# Varying a minibinder against YfdX

Our target was YfdX, a protein from Escherichia coli. The site took in a stretch of its beta strands, along with neighbouring helices and loops.

Here is the target sequence: ADNAPVAAQQQTQQVQQTQKTAAAAERISEQGLYAMRDVQVARLALFHGDPEKAKELTNEASALLSDDSTEWAKFAKPGKKTNLNDDQYIVINASVGISESYVATPEKEAAIKIANEKMAKGDKKGAMEELRLAGVGVMENQYLMPLKQTRNALADAQKLLDKKQYYEANLALKGAEDGIIVDSEALFVN

And here is the 66-residue minibinder we started from: MWKAILIVKTKKGIEVRTKEVEPEDGPLTILEAWSNFLDMLQEFLEEHKDDEDDEEKFDELQFIPA

Computed backbone of the complex, before any changes:
Amino acid sequence: ADNAPVAAQQQTQQVQQTQKTAAAAERISEQGLYAMRDVQVARLALFHGDPEKAKELTNEASALLSDDSTEWAKFAKPGKKTNLNDDQYIVINASVGISESYVATPEKEAAIKIANEKMAKGDKKGAMEELRLAGVGVMENQYLMPLKQTRNALADAQKLLDKKQYYEANLALKGAEDGIIVDSEALFVN
Amino acid sequence: MWKAILIVKTKKGIEVRTKEVEPEDGPLTILEAWSNFLDMLQEFLEEHKDDEDDEEKFDELQFIPA
């Protein structure tokens, strides 16, 4: 025997382990969420005639997204492409819940308990299957921000604010907000 | 630090529960979001176990950084 078969087996196992770990560890960027909150408030500041506050918030948002110490790839949603080459969608928030028309029964409450126990062990798939089989419809929304595209929009807004072009700056900030997409997954009883 | 907000829509109105969440290892994960949702939901249901209400519920968990 030589080292080639063993190395190939080890590489396959390492790839499978990494993919499983990455999927289970999808991460939410607090910096992205704060930045988009700053954008929202900056637009309100412009509406209320406070362009200095808008400039402050826009600068803060830009700094948050340009933080060199952040490993942004850890927040990336795989398989999603923005309008720009080599850009990535990062997860900045999530919303999870039960779909409409939930009516409590002992069977559903028991399933929720079992699903919670499985979730605590990292078994998201098993937890979701338990809920589905019991007729507990659930939903997951992930809010995705196009990182490079948003940085560009903020840089544009900064320049426009510096030139006191507030209407155009507000449009650039709106463009940043409009770049957010929602990746939704609904799980229903079969 | 995150603040988890459970929103429950019942026939009597909207009920809100909050909980401070510290992620176990770095950034909050989607798995942790689900775990906290199920924890808060389970607690809510246990508190209302004896309620006679035929409730249609919209339970949503949102995360707000503190």

Every structure and outcome here was predicted rather than measured, and real binding may differ. In each round, a variant was compared with the best design so far, which I'll call the parent.

## The third strand and the helix

We began with Phe58Tyr, and our model suggested that it did not affect recognition of the target. In the binder's third strand, either ring rested against target Glu100, so the added hydroxyl apparently offered little. We kept the parent.

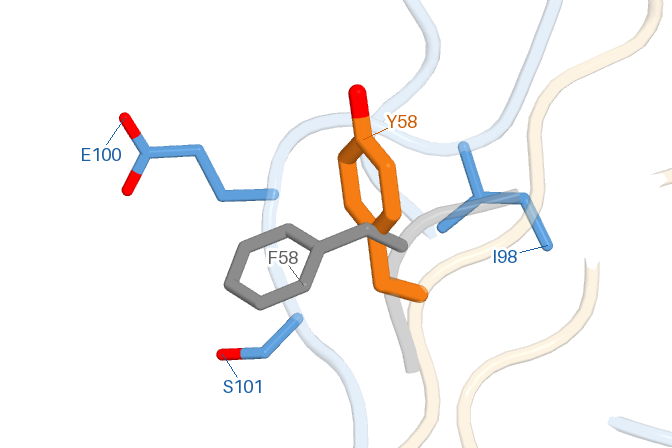
Phe58Tyr, with the old side chain in gray, the new one in orange, and target Ile98, Glu100 and Ser101 in blue. The close-ups each come from a single predicted structure, whose polar contacts are dashed; the text goes by what most predictions agree on, which may be fewer bonds.

For the Phe37Leu variant, the interface was predicted to bind far worse. The phenylalanine had reached from the binder's helix across target Val96, Gly97 and Ile98, where a flat ring could cover the backbone exposed by glycine. The variant could not be placed reliably on the target, so we had no new contacts to explain the drop. Phenylalanine stayed.

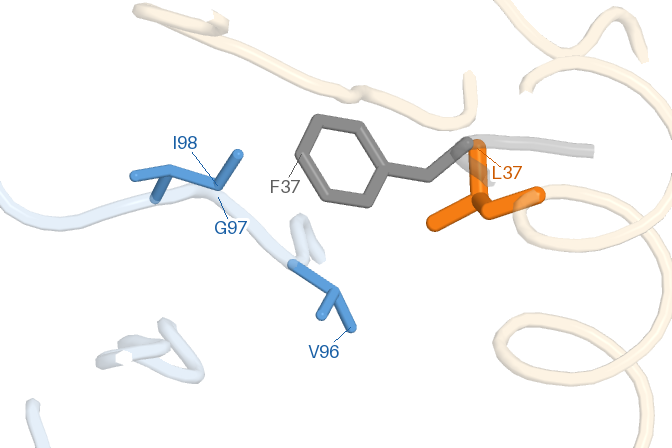
Phe37Leu, with target Val96, Gly97 and Ile98.

Bearing Ser35Val, the binder was expected to bind with unchanged strength. This helix serine had only grazed target Asn116 and Met119, whereas valine settled against target Met119 and Ala120. But binder Gln42 lost its hydrogen bond to target Asn116, perhaps offsetting the extra nonpolar contact. The parent stood.

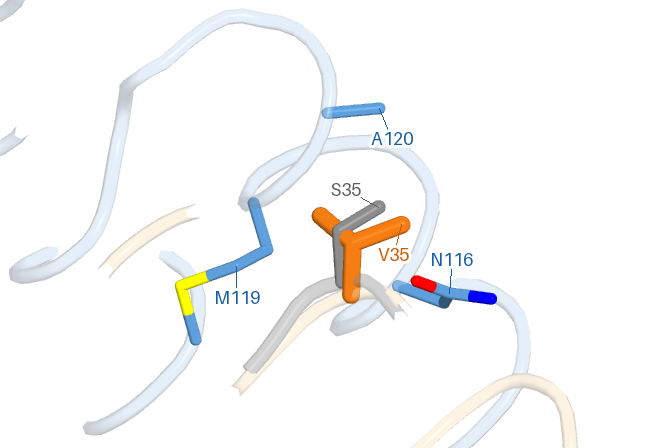
Ser35Val beside target Asn116, Met119 and Ala120.

The computed binding call for Leu31Ala was a probable loss. Early in the helix, leucine had touched target Met119, Gly122 and Lys124, while alanine reached only Met119. A methyl group was plausibly too small to cover that patch, and we retained leucine.

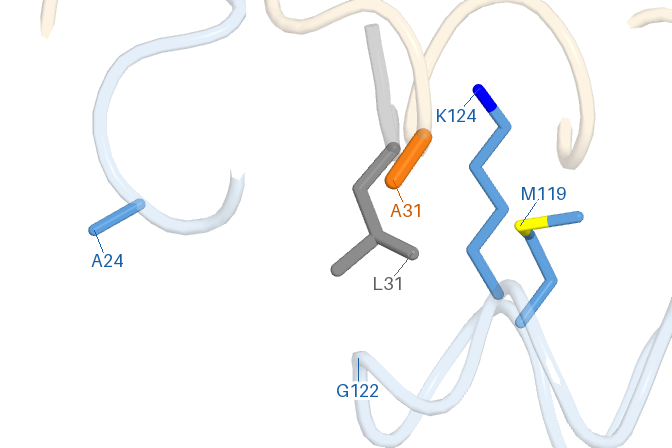
Leu31Ala near target Met119, Gly122 and Lys124.

## The first strand

When we introduced Trp2Asn, what we got was a decline in predicted binding. In the binder's first strand, tryptophan had lain against target Ile28, Glu30 and Leu33. Asparagine offered just a hydrogen bond to that glutamate, which seemingly could not replace a broad ring covering nonpolar side chains. We kept tryptophan.

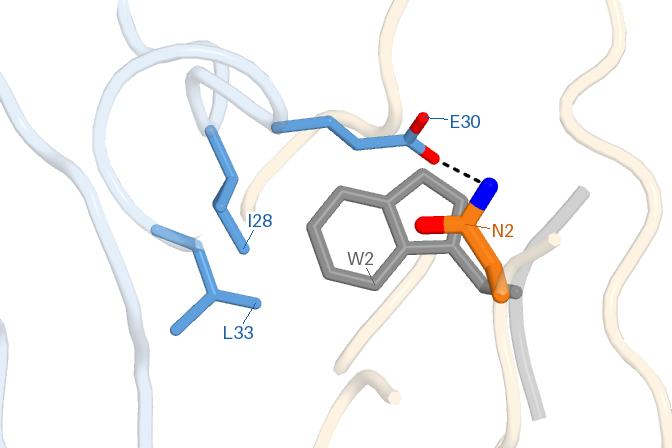
Trp2Asn, with target Ile28, Glu30 and Leu33.

## Along the third strand and the helix flank

Next came Asp54Leu/Phe58Tyr/Asp59Ala, and our model suggested that the combination enhanced recognition. In the third strand, binder Ala59 preserved the backbone hydrogen bond to target Ile98 and added packing against it, while binder residue 58 shifted from target Glu100 to Met139. In the preceding loop, binder Asp54 had brushed target Val103, and leucine found no consistent partner. The backbone of binder Phe63 also gained a hydrogen bond to target Asn93.

Alanine may suit a nonpolar neighbour better than aspartate does, but we could not credit any single substitution. All three passed into the new parent.

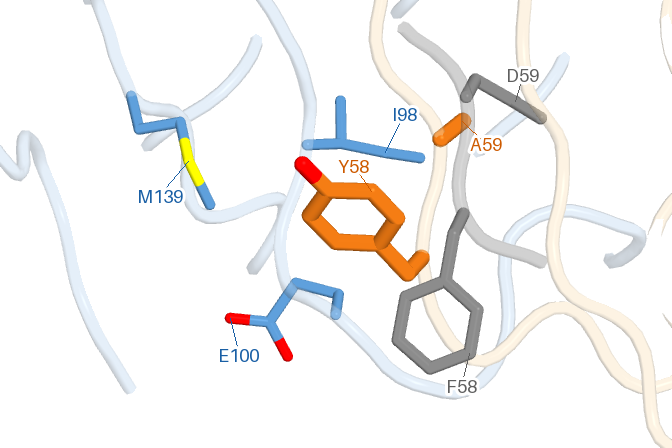
Asp59Ala and Phe58Tyr among target Ile98, Glu100 and Met139.

For the Asp39Ser variant, the modelled interface bound no differently. Both side chains hydrogen-bonded from the helix to target Asn116, suggesting that the negative charge was dispensable. We left the parent alone.

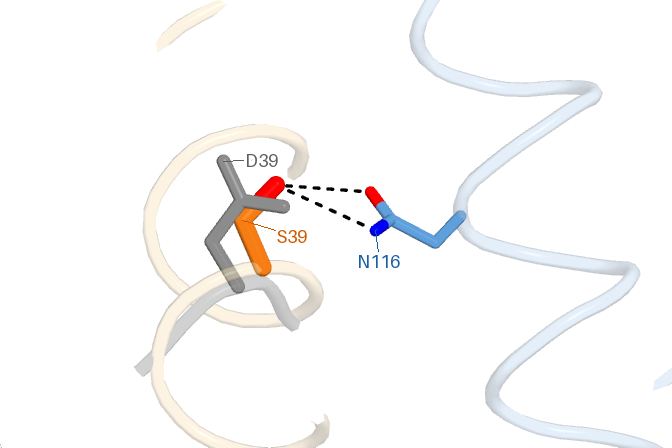
Asp39Ser beside target Asn116.

Bearing Pro65Ile, the binder was predicted to bind slightly more strongly. At the end of the third strand, both residues leaned on target Leu33 and Tyr34, so the contacts did not explain the gain. One possibility is that isoleucine suits a strand better than proline does. We carried it forward.

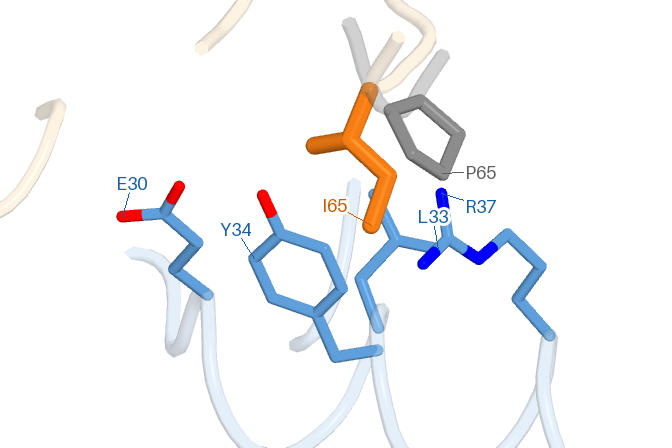
Pro65Ile, with target Glu30, Leu33, Tyr34 and Arg37.

## The helix face and the loop before the third strand

The computed call for Phe37Ile was a loss in binding. Isoleucine still met target Val96, Gly97 and Ile98, though farther away binder Trp2 lost its packing on target Glu30 and Leu33. Isoleucine branches close to the backbone and may have fitted this helix position less comfortably. We set it aside.

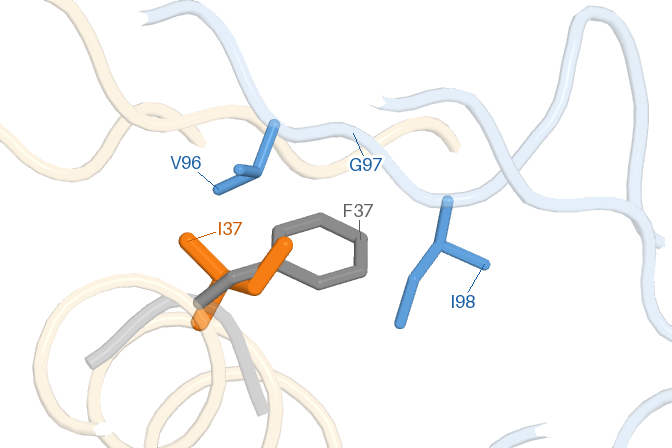
Phe37Ile, with target Val96, Gly97 and Ile98.

Introducing Glu56Ile gave us a slight improvement in predicted binding. In the binder's loop, glutamate had already rested against target Tyr102. Isoleucine held that contact and added a hydrogen bond between the two backbones. A nonpolar side chain beside the aromatic ring may have helped align the loops. This variant became the parent.

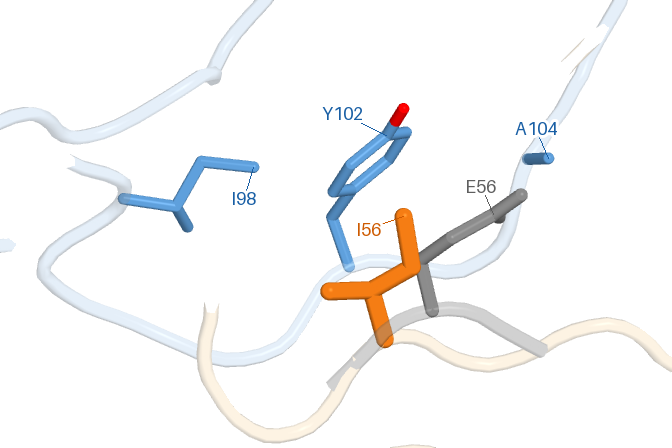
Glu56Ile near target Ile98, Tyr102 and Ala104.

Then Phe37Leu came up again, and our model suggested that on this parent it left recognition about the same. Leucine touched target Val96 and Gly97 but gave up the ring's contact with Ile98. Remember how poorly it had fared before: perhaps the substitutions adopted since then steadied the interface enough to tolerate a smaller side chain. The parent still kept phenylalanine.

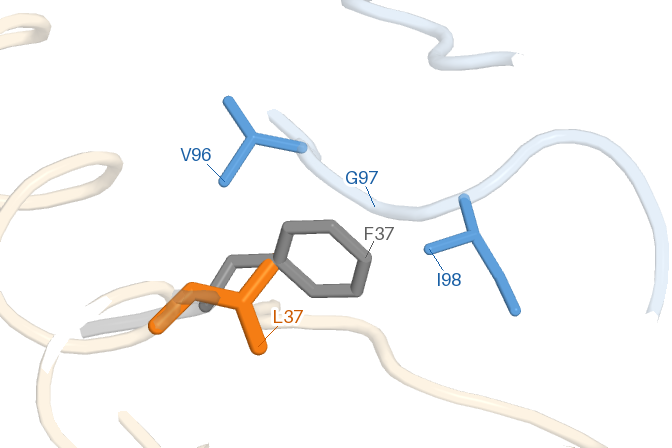
Phe37Leu in this parent, with target Val96, Gly97 and Ile98.

For the Ile56Asp variant, the interface was expected to bind worse. This loop position lost both its packing and its backbone hydrogen bond with target Tyr102, and aspartate merely skimmed target Glu100, Val103 and Ala104. Glutamate had managed to pack here, so aspartate's shortness probably mattered, beyond any cost of its charge. Isoleucine remained.

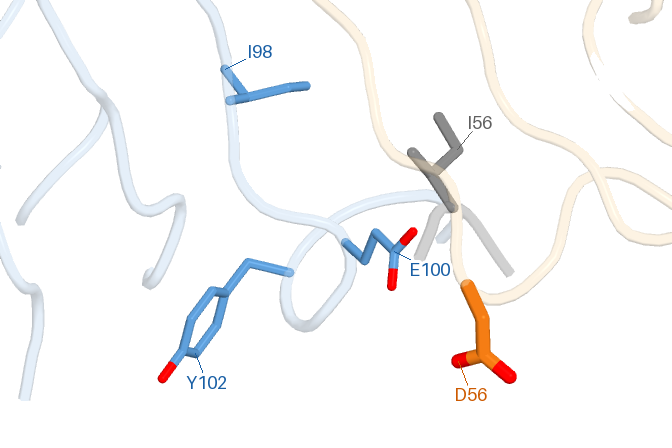
Ile56Asp near target Ile98, Glu100 and Tyr102.

## The strand pairing and the helix contacts

Bearing Gln62His, the binder showed essentially unchanged predicted affinity. In the third strand, histidine pressed against target Ser95, which glutamine had hardly reached. Binder Glu60, however, lost its hydrogen bond to that same serine, possibly an even trade. We stayed with the parent.

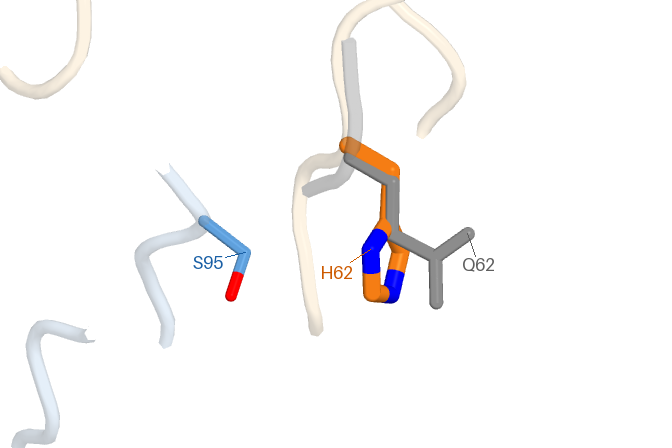
Gln62His beside target Ser95.

The modelled binding call for Asp39Leu was no change. Leucine gave up the hydrogen bond from this helix position to target Asn116 and made only glancing contact. Together with the serine result, that suggested neither the charge nor the bond contributed much. Aspartate stayed.

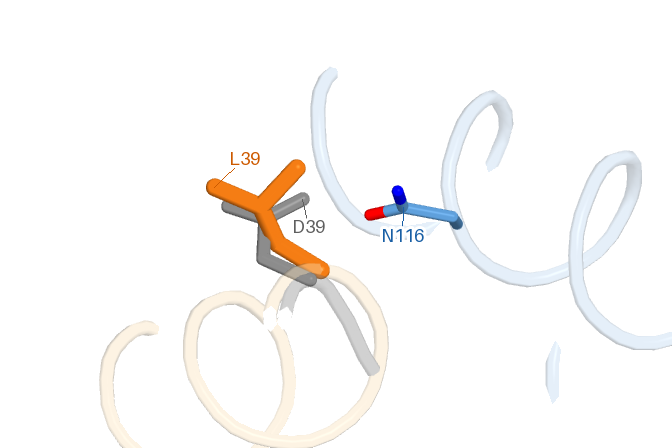
Asp39Leu beside target Asn116.

When we introduced Leu31Phe, we got no shift in computed binding. The ring met the same target residues as leucine, Met119, Gly122 and Lys124, while its helix neighbours, binder Trp34 and Leu38, lost contact with that methionine. Alanine had probably been too small here, but bulk beyond leucine seemed only to redistribute the packing. We kept leucine.

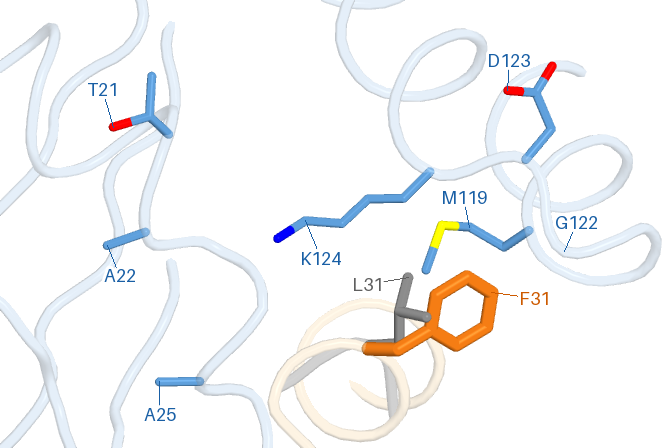
Leu31Phe among target residues including Met119, Gly122 and Lys124.

## The whole interface

The best design overall carried Asp54Leu/Glu56Ile/Phe58Tyr/Asp59Ala/Pro65Ile, and its predicted binding ranked far above that of the start.

Here is its sequence: MWKAILIVKTKKGIEVRTKEVEPEDGPLTILEAWSNFLDMLQEFLEEHKDDEDLEIKYAELQFIIA

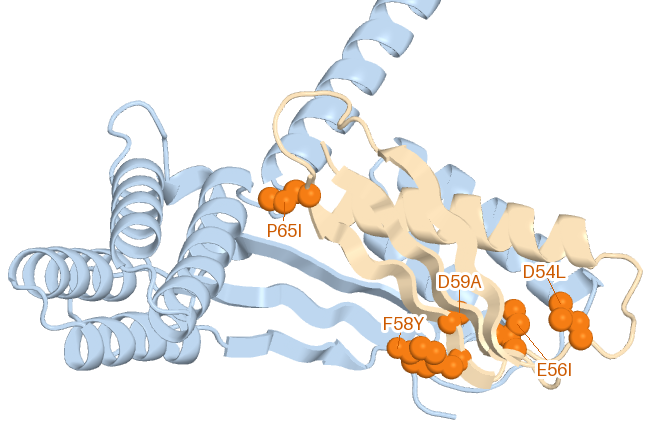
The whole final complex, with the target in pale blue, the binder in pale orange, and side chains that differ from the start as orange spheres.

So what did this target want from a binder? The predictions favored a nonpolar helix face, with binder Phe37 over target Val96, Gly97 and Ile98, and leucine or phenylalanine at binder position 31 against target Met119. Binder Trp34, Leu38 and Leu41 extended that face, although we never varied them. They also favored a large ring at binder position 2, covering target Ile28 and Leu33.

Alongside the helix, the backbones of binder residues 56, 59 and 61 paired with target Tyr102, Ile98 and Val96, respectively. In that stretch of the binder, the predictions slightly preferred isoleucine at 56 and 65, and favored Leu54, Tyr58 and Ala59 as a group. Binder positions 35, 39 and 62 tolerated what we tried.

The choices to avoid in the binder, by these predictions, were asparagine at 2, aspartate at 56, isoleucine at 37 and probably alanine at 31. Leucine at 37 was a risk whose cost depended on the rest of the design.